Client: The target is the HTH LytTR-type domain-containing protein from Paenibacillus.

Target sequence: MHLYTIDTLTVSKDELGTLGLVSVKVQDIIIIKSLSEKKRIIIHTLTDVYYTMGTLVYWETALNSSGYNFLVLDRSEMINQDKVILLNPKTGDAYFERIVNKQSKKCGVAYHRVKDFVEFMLKYNPEIQLM

Starting binder sequence: MSGLSEAELETLIRMLRRAMFLIDRAKRKADASDDERRAELDRRMDSVSRELSTARRMLKAAQ

Computed backbone of the complex, before any changes:
Amino acid sequence: MHLYTIDTLTVSKDELGTLGLVSVKVQDIIIIKSLSEKKRIIIHTLTDVYYTMGTLVYWETALNSSGYNFLVLDRSEMINQDKVILLNPKTGDAYFERIVNKQSKKCGVAYHRVKDFVEFMLKYNPEIQLM
Amino acid sequence: MSGLSEAELETLIRMLRRAMFLIDRAKRKADASDDERRAELDRRMDSVSRELSTARRMLKAAQ
Repeated sequence: MHLYTIDTLTVSKDELGTLGLVSVKVQDIIIIKSLSEKKRIIIHTLTDVYYTMGTLVYWETALNSSGYNFLVLDRSEMINQDKVILLNPKTGDAYFERIVNKQSKKCGVAYHRVKDFVEFMLKYNPEIQLM
Repeated sequence: MSGLSEAELETLIRMLRRAMFLIDRAKRKADASDDERRAELDRRMDSVSRELSTARRMLKAAQ
């Protein structure tokens, strides 16, 4: 049974859309950030960045109503929870690839939430590696 | 003998992950002083987590 109502988003490669629109698979999205004052959304895959308009609340609702599990970490960031591969239990940083370096994309929670976040992530996916 | 197909197991796993997501969301919305509600959500999370582990093992065996 297919649980997702959509597979792709139509987004831009630049903030102003001057390069036109491209199609991005939702399953390739790892992090979504909000610039709330500009109503701008930044979409990250492992290797690329894309842009669209709106708010984090709108996109959280829309994507999660479409069958995905995007987890809000704070007012400006959410992650595709199913794409987390590596987790630092001390800092709470989540990574989306097995071999990380200084350029690897990561996302995390405020320090006081780290313990609860790590516990939840491990219950959600016990296959996540701990750093 | 009843066994779930690979497709049925994949659906079950997705449903269980969704349940965990929703339980966590409910726990974060619950009043911090409402110990009974928070404890109940913890129990439900543990139950779903066990079922998810079982379903994952069954899927791996079916592949």

Consultant: All structures and effects on binding discussed here are a model's predictions, not measurements.

Client: What happens with R to N at position 17 and R to M at position 25?

Consultant: The design ranks worse than the start. Both substitutions remove positive charge from the binder's first helix, but neither design docks convincingly, so contacts cannot explain the drop.

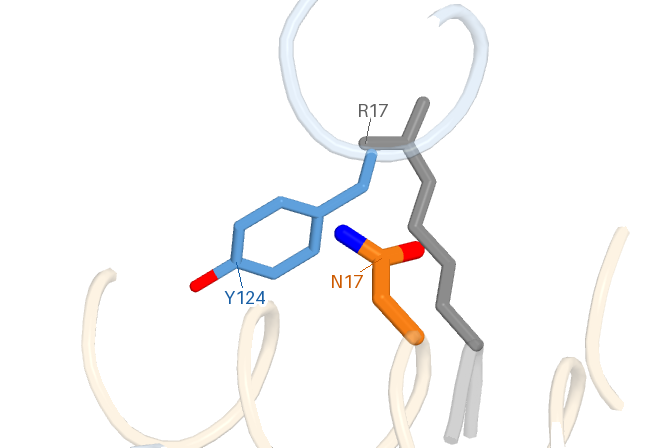
R to N at position 17 near target Y124, with the old binder overlaid on the new pose (old side chain gray, new orange, target residues blue). Dashes in these pictures mark polar contacts in a single prediction; the description keeps to bonds found in a majority of the models.

Client: And R to I at position 56?

Consultant: It underperforms in silico. The second helix trades a charge for a branched hydrocarbon, and the binder's placement stays uncertain.

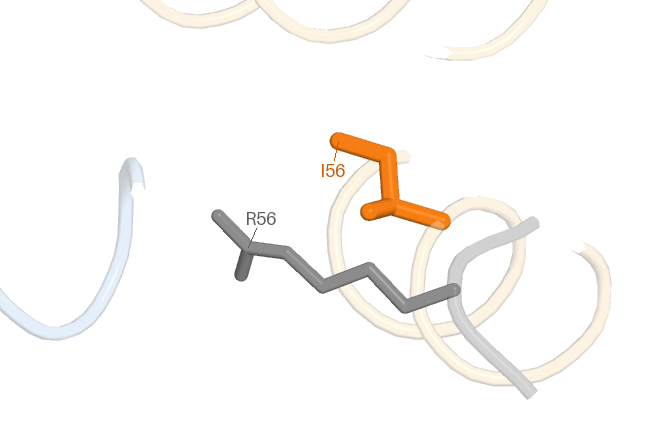
R to I at position 56, old binder overlaid on the new pose, with no target residue close enough to draw.

Client: What about M to I at position 20?

Consultant: The ranking is about level. One hydrophobic side chain replaces another, still without a reliable pose.

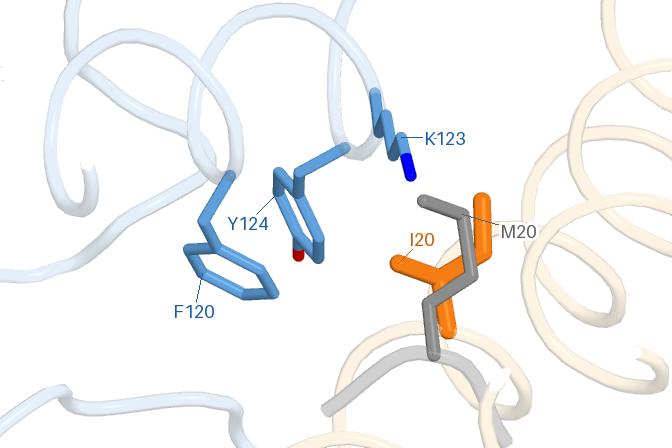
M to I at position 20, with target F120, K123 and Y124.

Client: M to E at position 20, plus D to E at position 46?

Consultant: Together they rank worse. One adds a charge and the other lengthens an acid, but no trustworthy interface shows which matters.

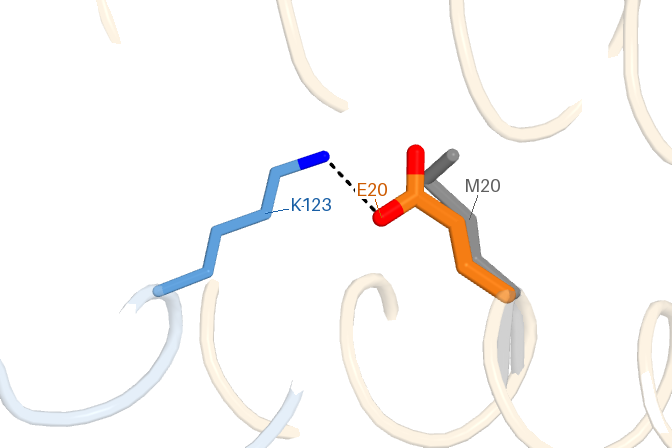
M to E at position 20 near target K123, old binder overlaid on the new pose.

Client: F to Y at position 21, with R to I at position 56?

Consultant: This pair underperforms, again with uncertain docking. I56 also ranks worse alone, so the added hydroxyl is not necessarily responsible.

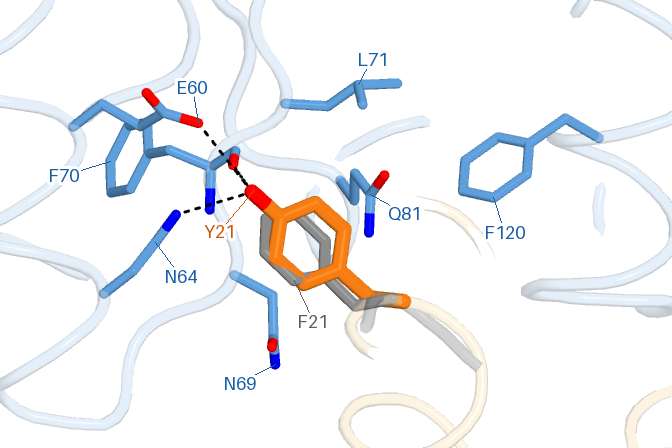
F to Y at position 21, with target E60, N64, N69, F70, L71, Q81 and F120.

Client: D to W at position 24, with R to K at position 56?

Consultant: The design roughly ties with the start, which remains the best design so far. A defined pose does emerge: binder W24 rests against target L71, D116, F117 and F120, while binder K56 hydrogen-bonds to the backbone of target Y124.

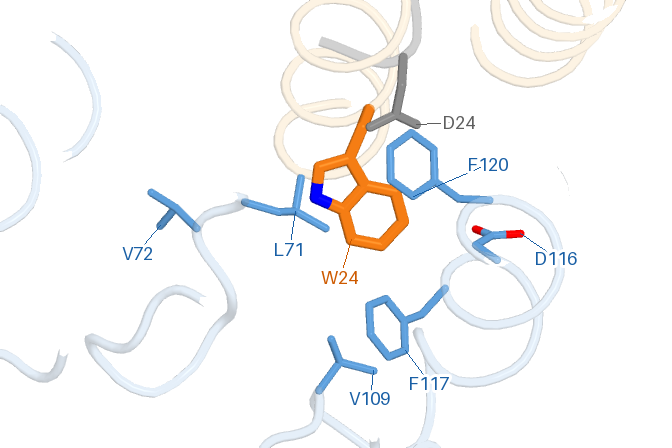
D to W at position 24, with target L71, V72, V109, D116, F117 and F120.

Client: And D to F at position 24?

Consultant: That ranks far better and becomes the best design so far. Where the start has no dependable pose, F24 settles against target L71, D116, F117 and F120. A nonpolar ring plausibly suits this largely hydrophobic patch better than an acid, which would also face the negative D116.

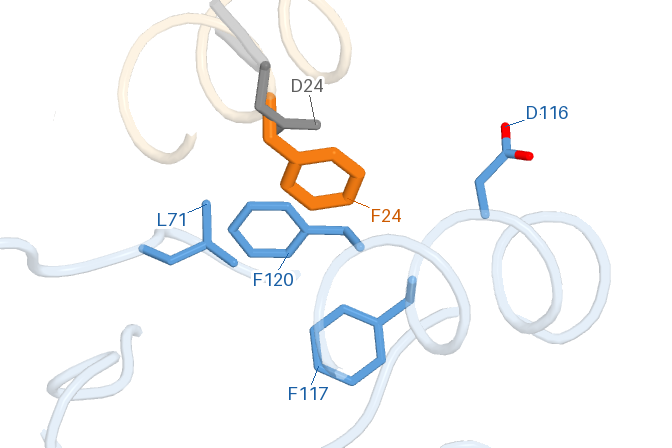
D to F at position 24, with target L71, D116, F117 and F120.

Client: Building on that, R to E at position 18 and R to K at position 25?

Consultant: The combination underperforms in silico. Binder R18 hydrogen-bonds to target N69 and the backbone of N64 and Y68, whereas E18 makes no lasting contact. Binder K25 preserves the salt bridge to target E60, so position 18 is the likelier cause, though it is not isolated here.

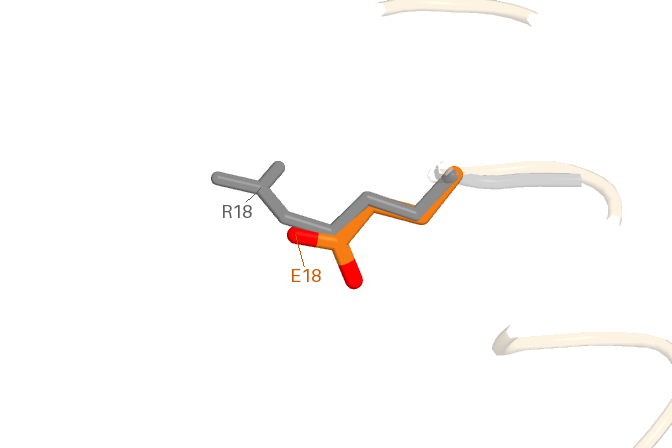
R to E at position 18, old binder overlaid on the new pose, with no target residue close enough to draw.

Client: F to V at position 21?

Consultant: It ranks worse. On the first helix, F21 nestles among target N64, N69, F70, L71 and Q81; valine only grazes L71, Q81 and F120. Binder R18 also loses its hydrogen bonds, suggesting that the ring helps seat its neighbor.

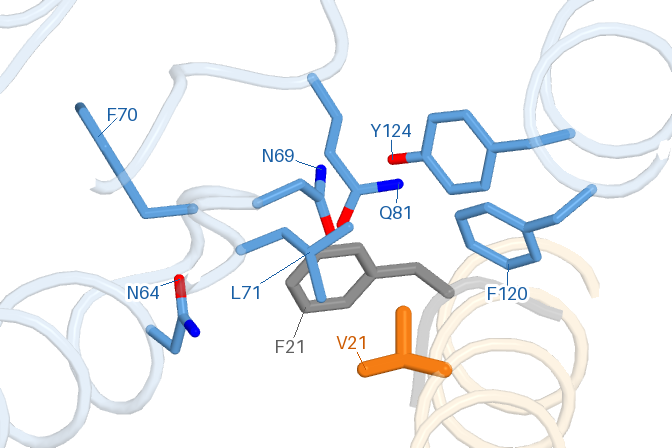
F to V at position 21, with target N64, N69, F70, L71, Q81, F120 and Y124.

Client: How does R to K at position 18 fare?

Consultant: The ranking hardly moves, and R18 stays. Lysine gives up the bond to the target's N64 backbone but keeps those to N69 and the Y68 backbone. A long, positive hydrogen-bond donor seems sufficient for this loop.

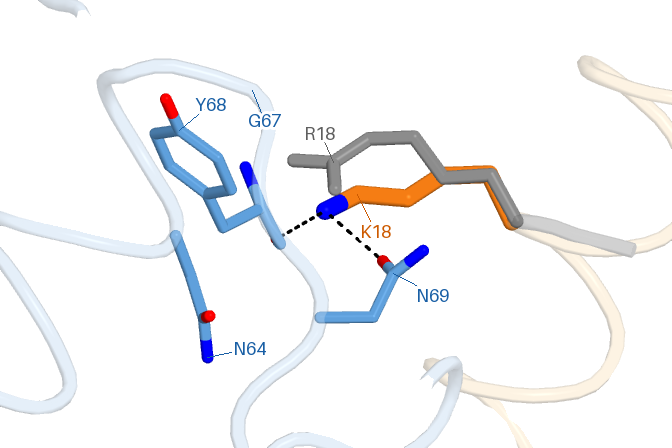
R to K at position 18, with target N64, G67, Y68 and N69.

Client: R to V at position 25?

Consultant: Valine underperforms. Binder R25 forms a salt bridge with target E60, which a short, uncharged side chain cannot replace; V25 merely brushes target L71.

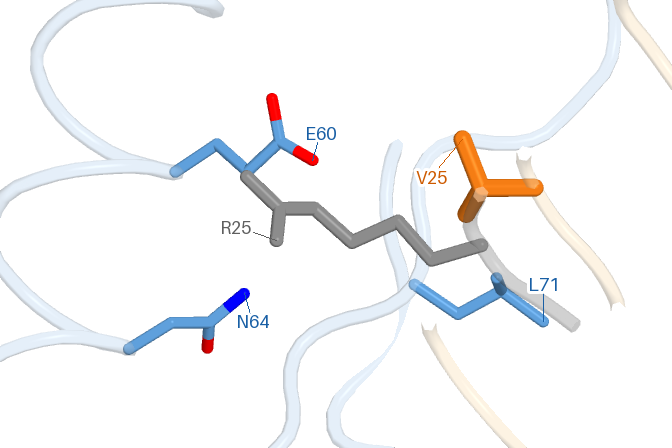
R to V at position 25, with target E60, N64 and L71.

Client: F to L at position 21, together with S to A at position 49?

Consultant: This design ranks worse. Binder L21 touches target N69, L71 and F120 but loses the ring's contacts with N64, F70 and Q81, and binder R18 lets go of target Y68 and N69. Position 49, on the second helix, only skims target K123 either way.

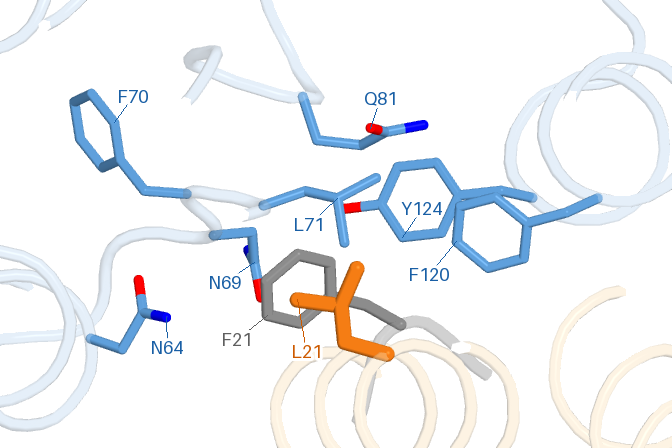
F to L at position 21, with target N64, N69, F70, L71, Q81, F120 and Y124.

Client: R to K at position 17, with R to E at position 25?

Consultant: The result ranks far worse. Like the arginine, binder K17 pairs with target D82 and lies against Y124. Binder E25, however, loses the bridge to target E60, the pose shifts, and binder R18 loses its hydrogen bonds. Repulsion between the acids is a plausible cause, though the substitutions come together.

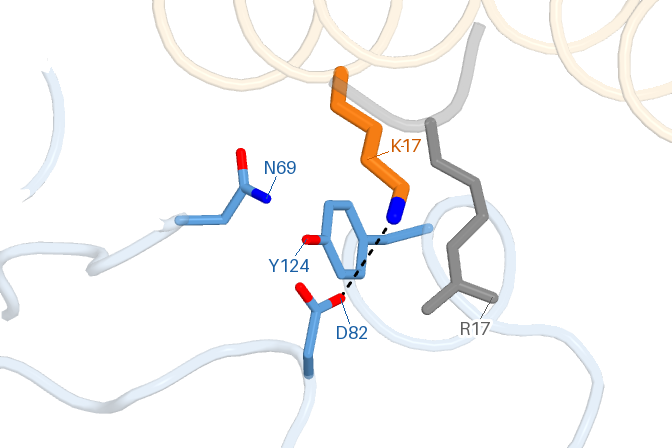
R to K at position 17, with target N69, D82 and Y124.

Client: What about F to L at position 21 alone?

Consultant: It underperforms by a wide margin. Of the ring's partners, leucine keeps only target L71, and binder R18 again releases target Y68 and N69. This site appears to need a broad, flat side chain. The contacts do not clearly explain why the drop is milder with binder A49.

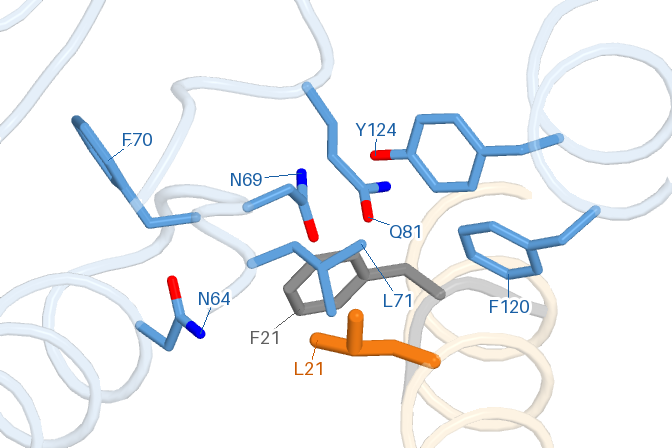
F to L at position 21, with target N64, N69, F70, L71, Q81, F120 and Y124.

Client: M to L at position 20?

Consultant: Leucine outperforms methionine in silico, making this the best design so far. Both lie against target F120, K123 and Y124, but the less flexible leucine may fit more snugly. Elsewhere, binder R14 gains a hydrogen bond to the target's M1 backbone, binder R38 pairs with target D116, and binder S49 meets target K123.

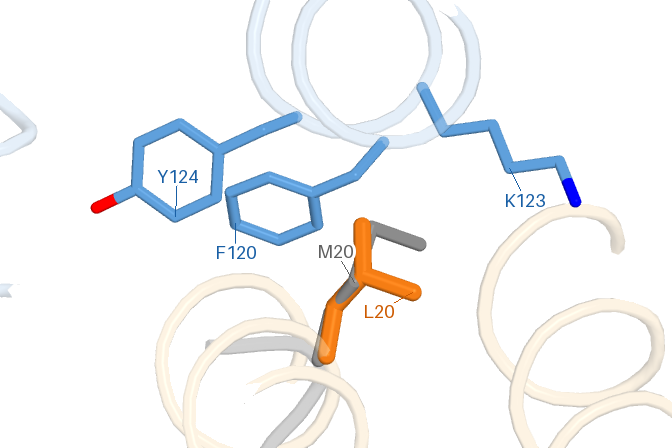
M to L at position 20, with target F120, K123 and Y124.

Client: From there, L to W at position 20?

Consultant: That ranks far worse. Leucine's packing against target F120, K123 and Y124 gives way to an unreliable pose, perhaps because tryptophan's fused rings are too wide for the space.

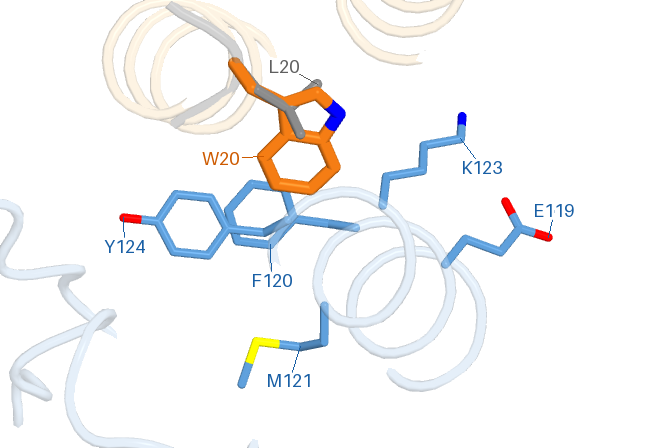
L to W at position 20, overlaid on the earlier design's pose, with target E119, F120, M121, K123 and Y124.

Client: R to L at position 18?

Consultant: The design underperforms heavily. Leucine's side chain cannot donate the hydrogen bonds that arginine makes to target N64, Y68 and N69, and it finds no stable partner. Binder F21 also loses touch with target N69.

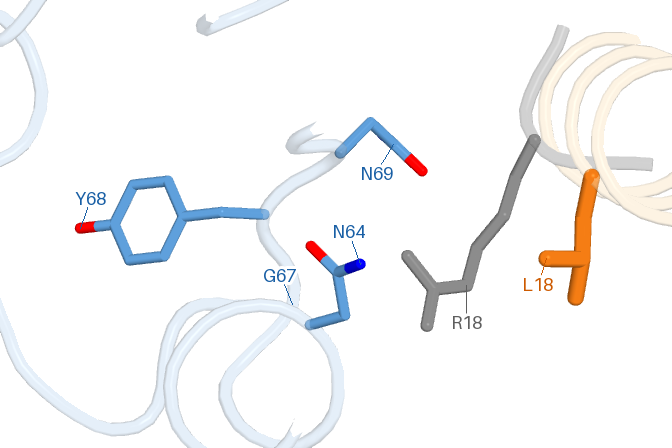
R to L at position 18, with target N64, G67, Y68 and N69.

Client: L to Y at position 20?

Consultant: The two rank about equally, so L20 stays. Tyrosine covers the same target residues, F120, K123 and Y124, suggesting that a single ring fits. Binder F21 gains contact with target Y124, while binder R38 and D46 lose their salt bridges to target D116 and K123.

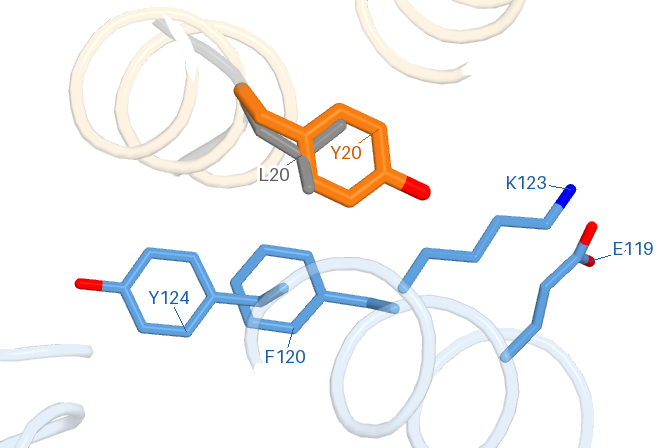
L to Y at position 20, with target E119, F120, K123 and Y124.

Client: R to K at position 17, with L to Q at position 22?

Consultant: This pair outperforms the best design so far, and both are kept. Binder K17 retains arginine's bridge to target D82 and its contact with Y124, while position 22 has no persistent target contact before or after. The contacts do not explain the gain, and neither substitution can be credited alone.

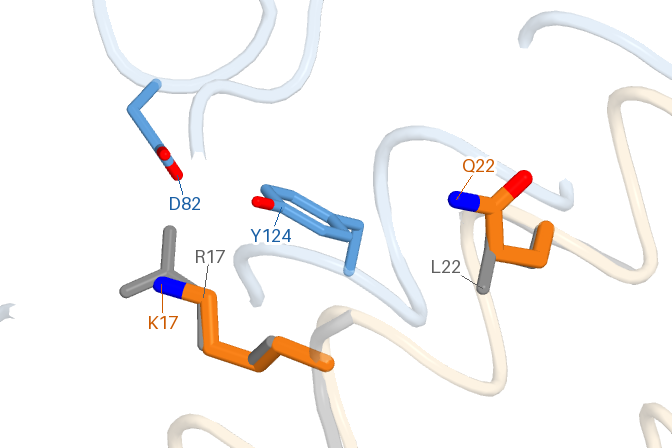
R to K at position 17 and L to Q at position 22, with target D82 and Y124.

Client: Which design is best overall?

Consultant: That last one, carrying K17, L20, Q22 and F24. It ranks far better than the start and has a confident predicted interface.

Final binder sequence: MSGLSEAELETLIRMLKRALFQIFRAKRKADASDDERRAELDRRMDSVSRELSTARRMLKAAQ

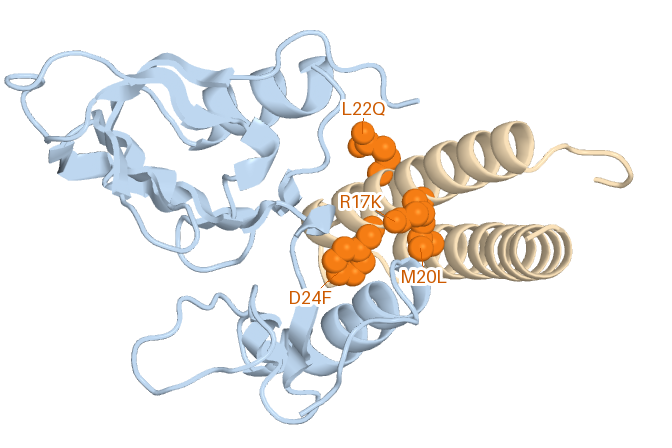
The final complex, with the target pale blue, the binder pale orange and side chains differing from the start as orange spheres.

Client: What does this target want from a binder?

Consultant: The predictions favor a hydrophobic core on the binder's first helix: phenylalanine at 24 against target L71, F117 and F120, phenylalanine at 21 against N69, F70, L71 and Q81, and leucine or tyrosine at 20 against F120, K123 and Y124.

Around that core, they favor positive side chains: at binder position 17 for target D82, at 18 for the backbone of N64 and Y68 and for N69, and at 25 for E60. Binder K27 and R28 add salt bridges to target D116 and D74, and the second helix's D46, S49 and R56 meet the target around K123, though their individual value is less clear.

The predictions argue against aspartate at binder position 24, smaller aliphatic residues at 21, tryptophan at 20, and acidic or hydrophobic replacements at 18 and 25.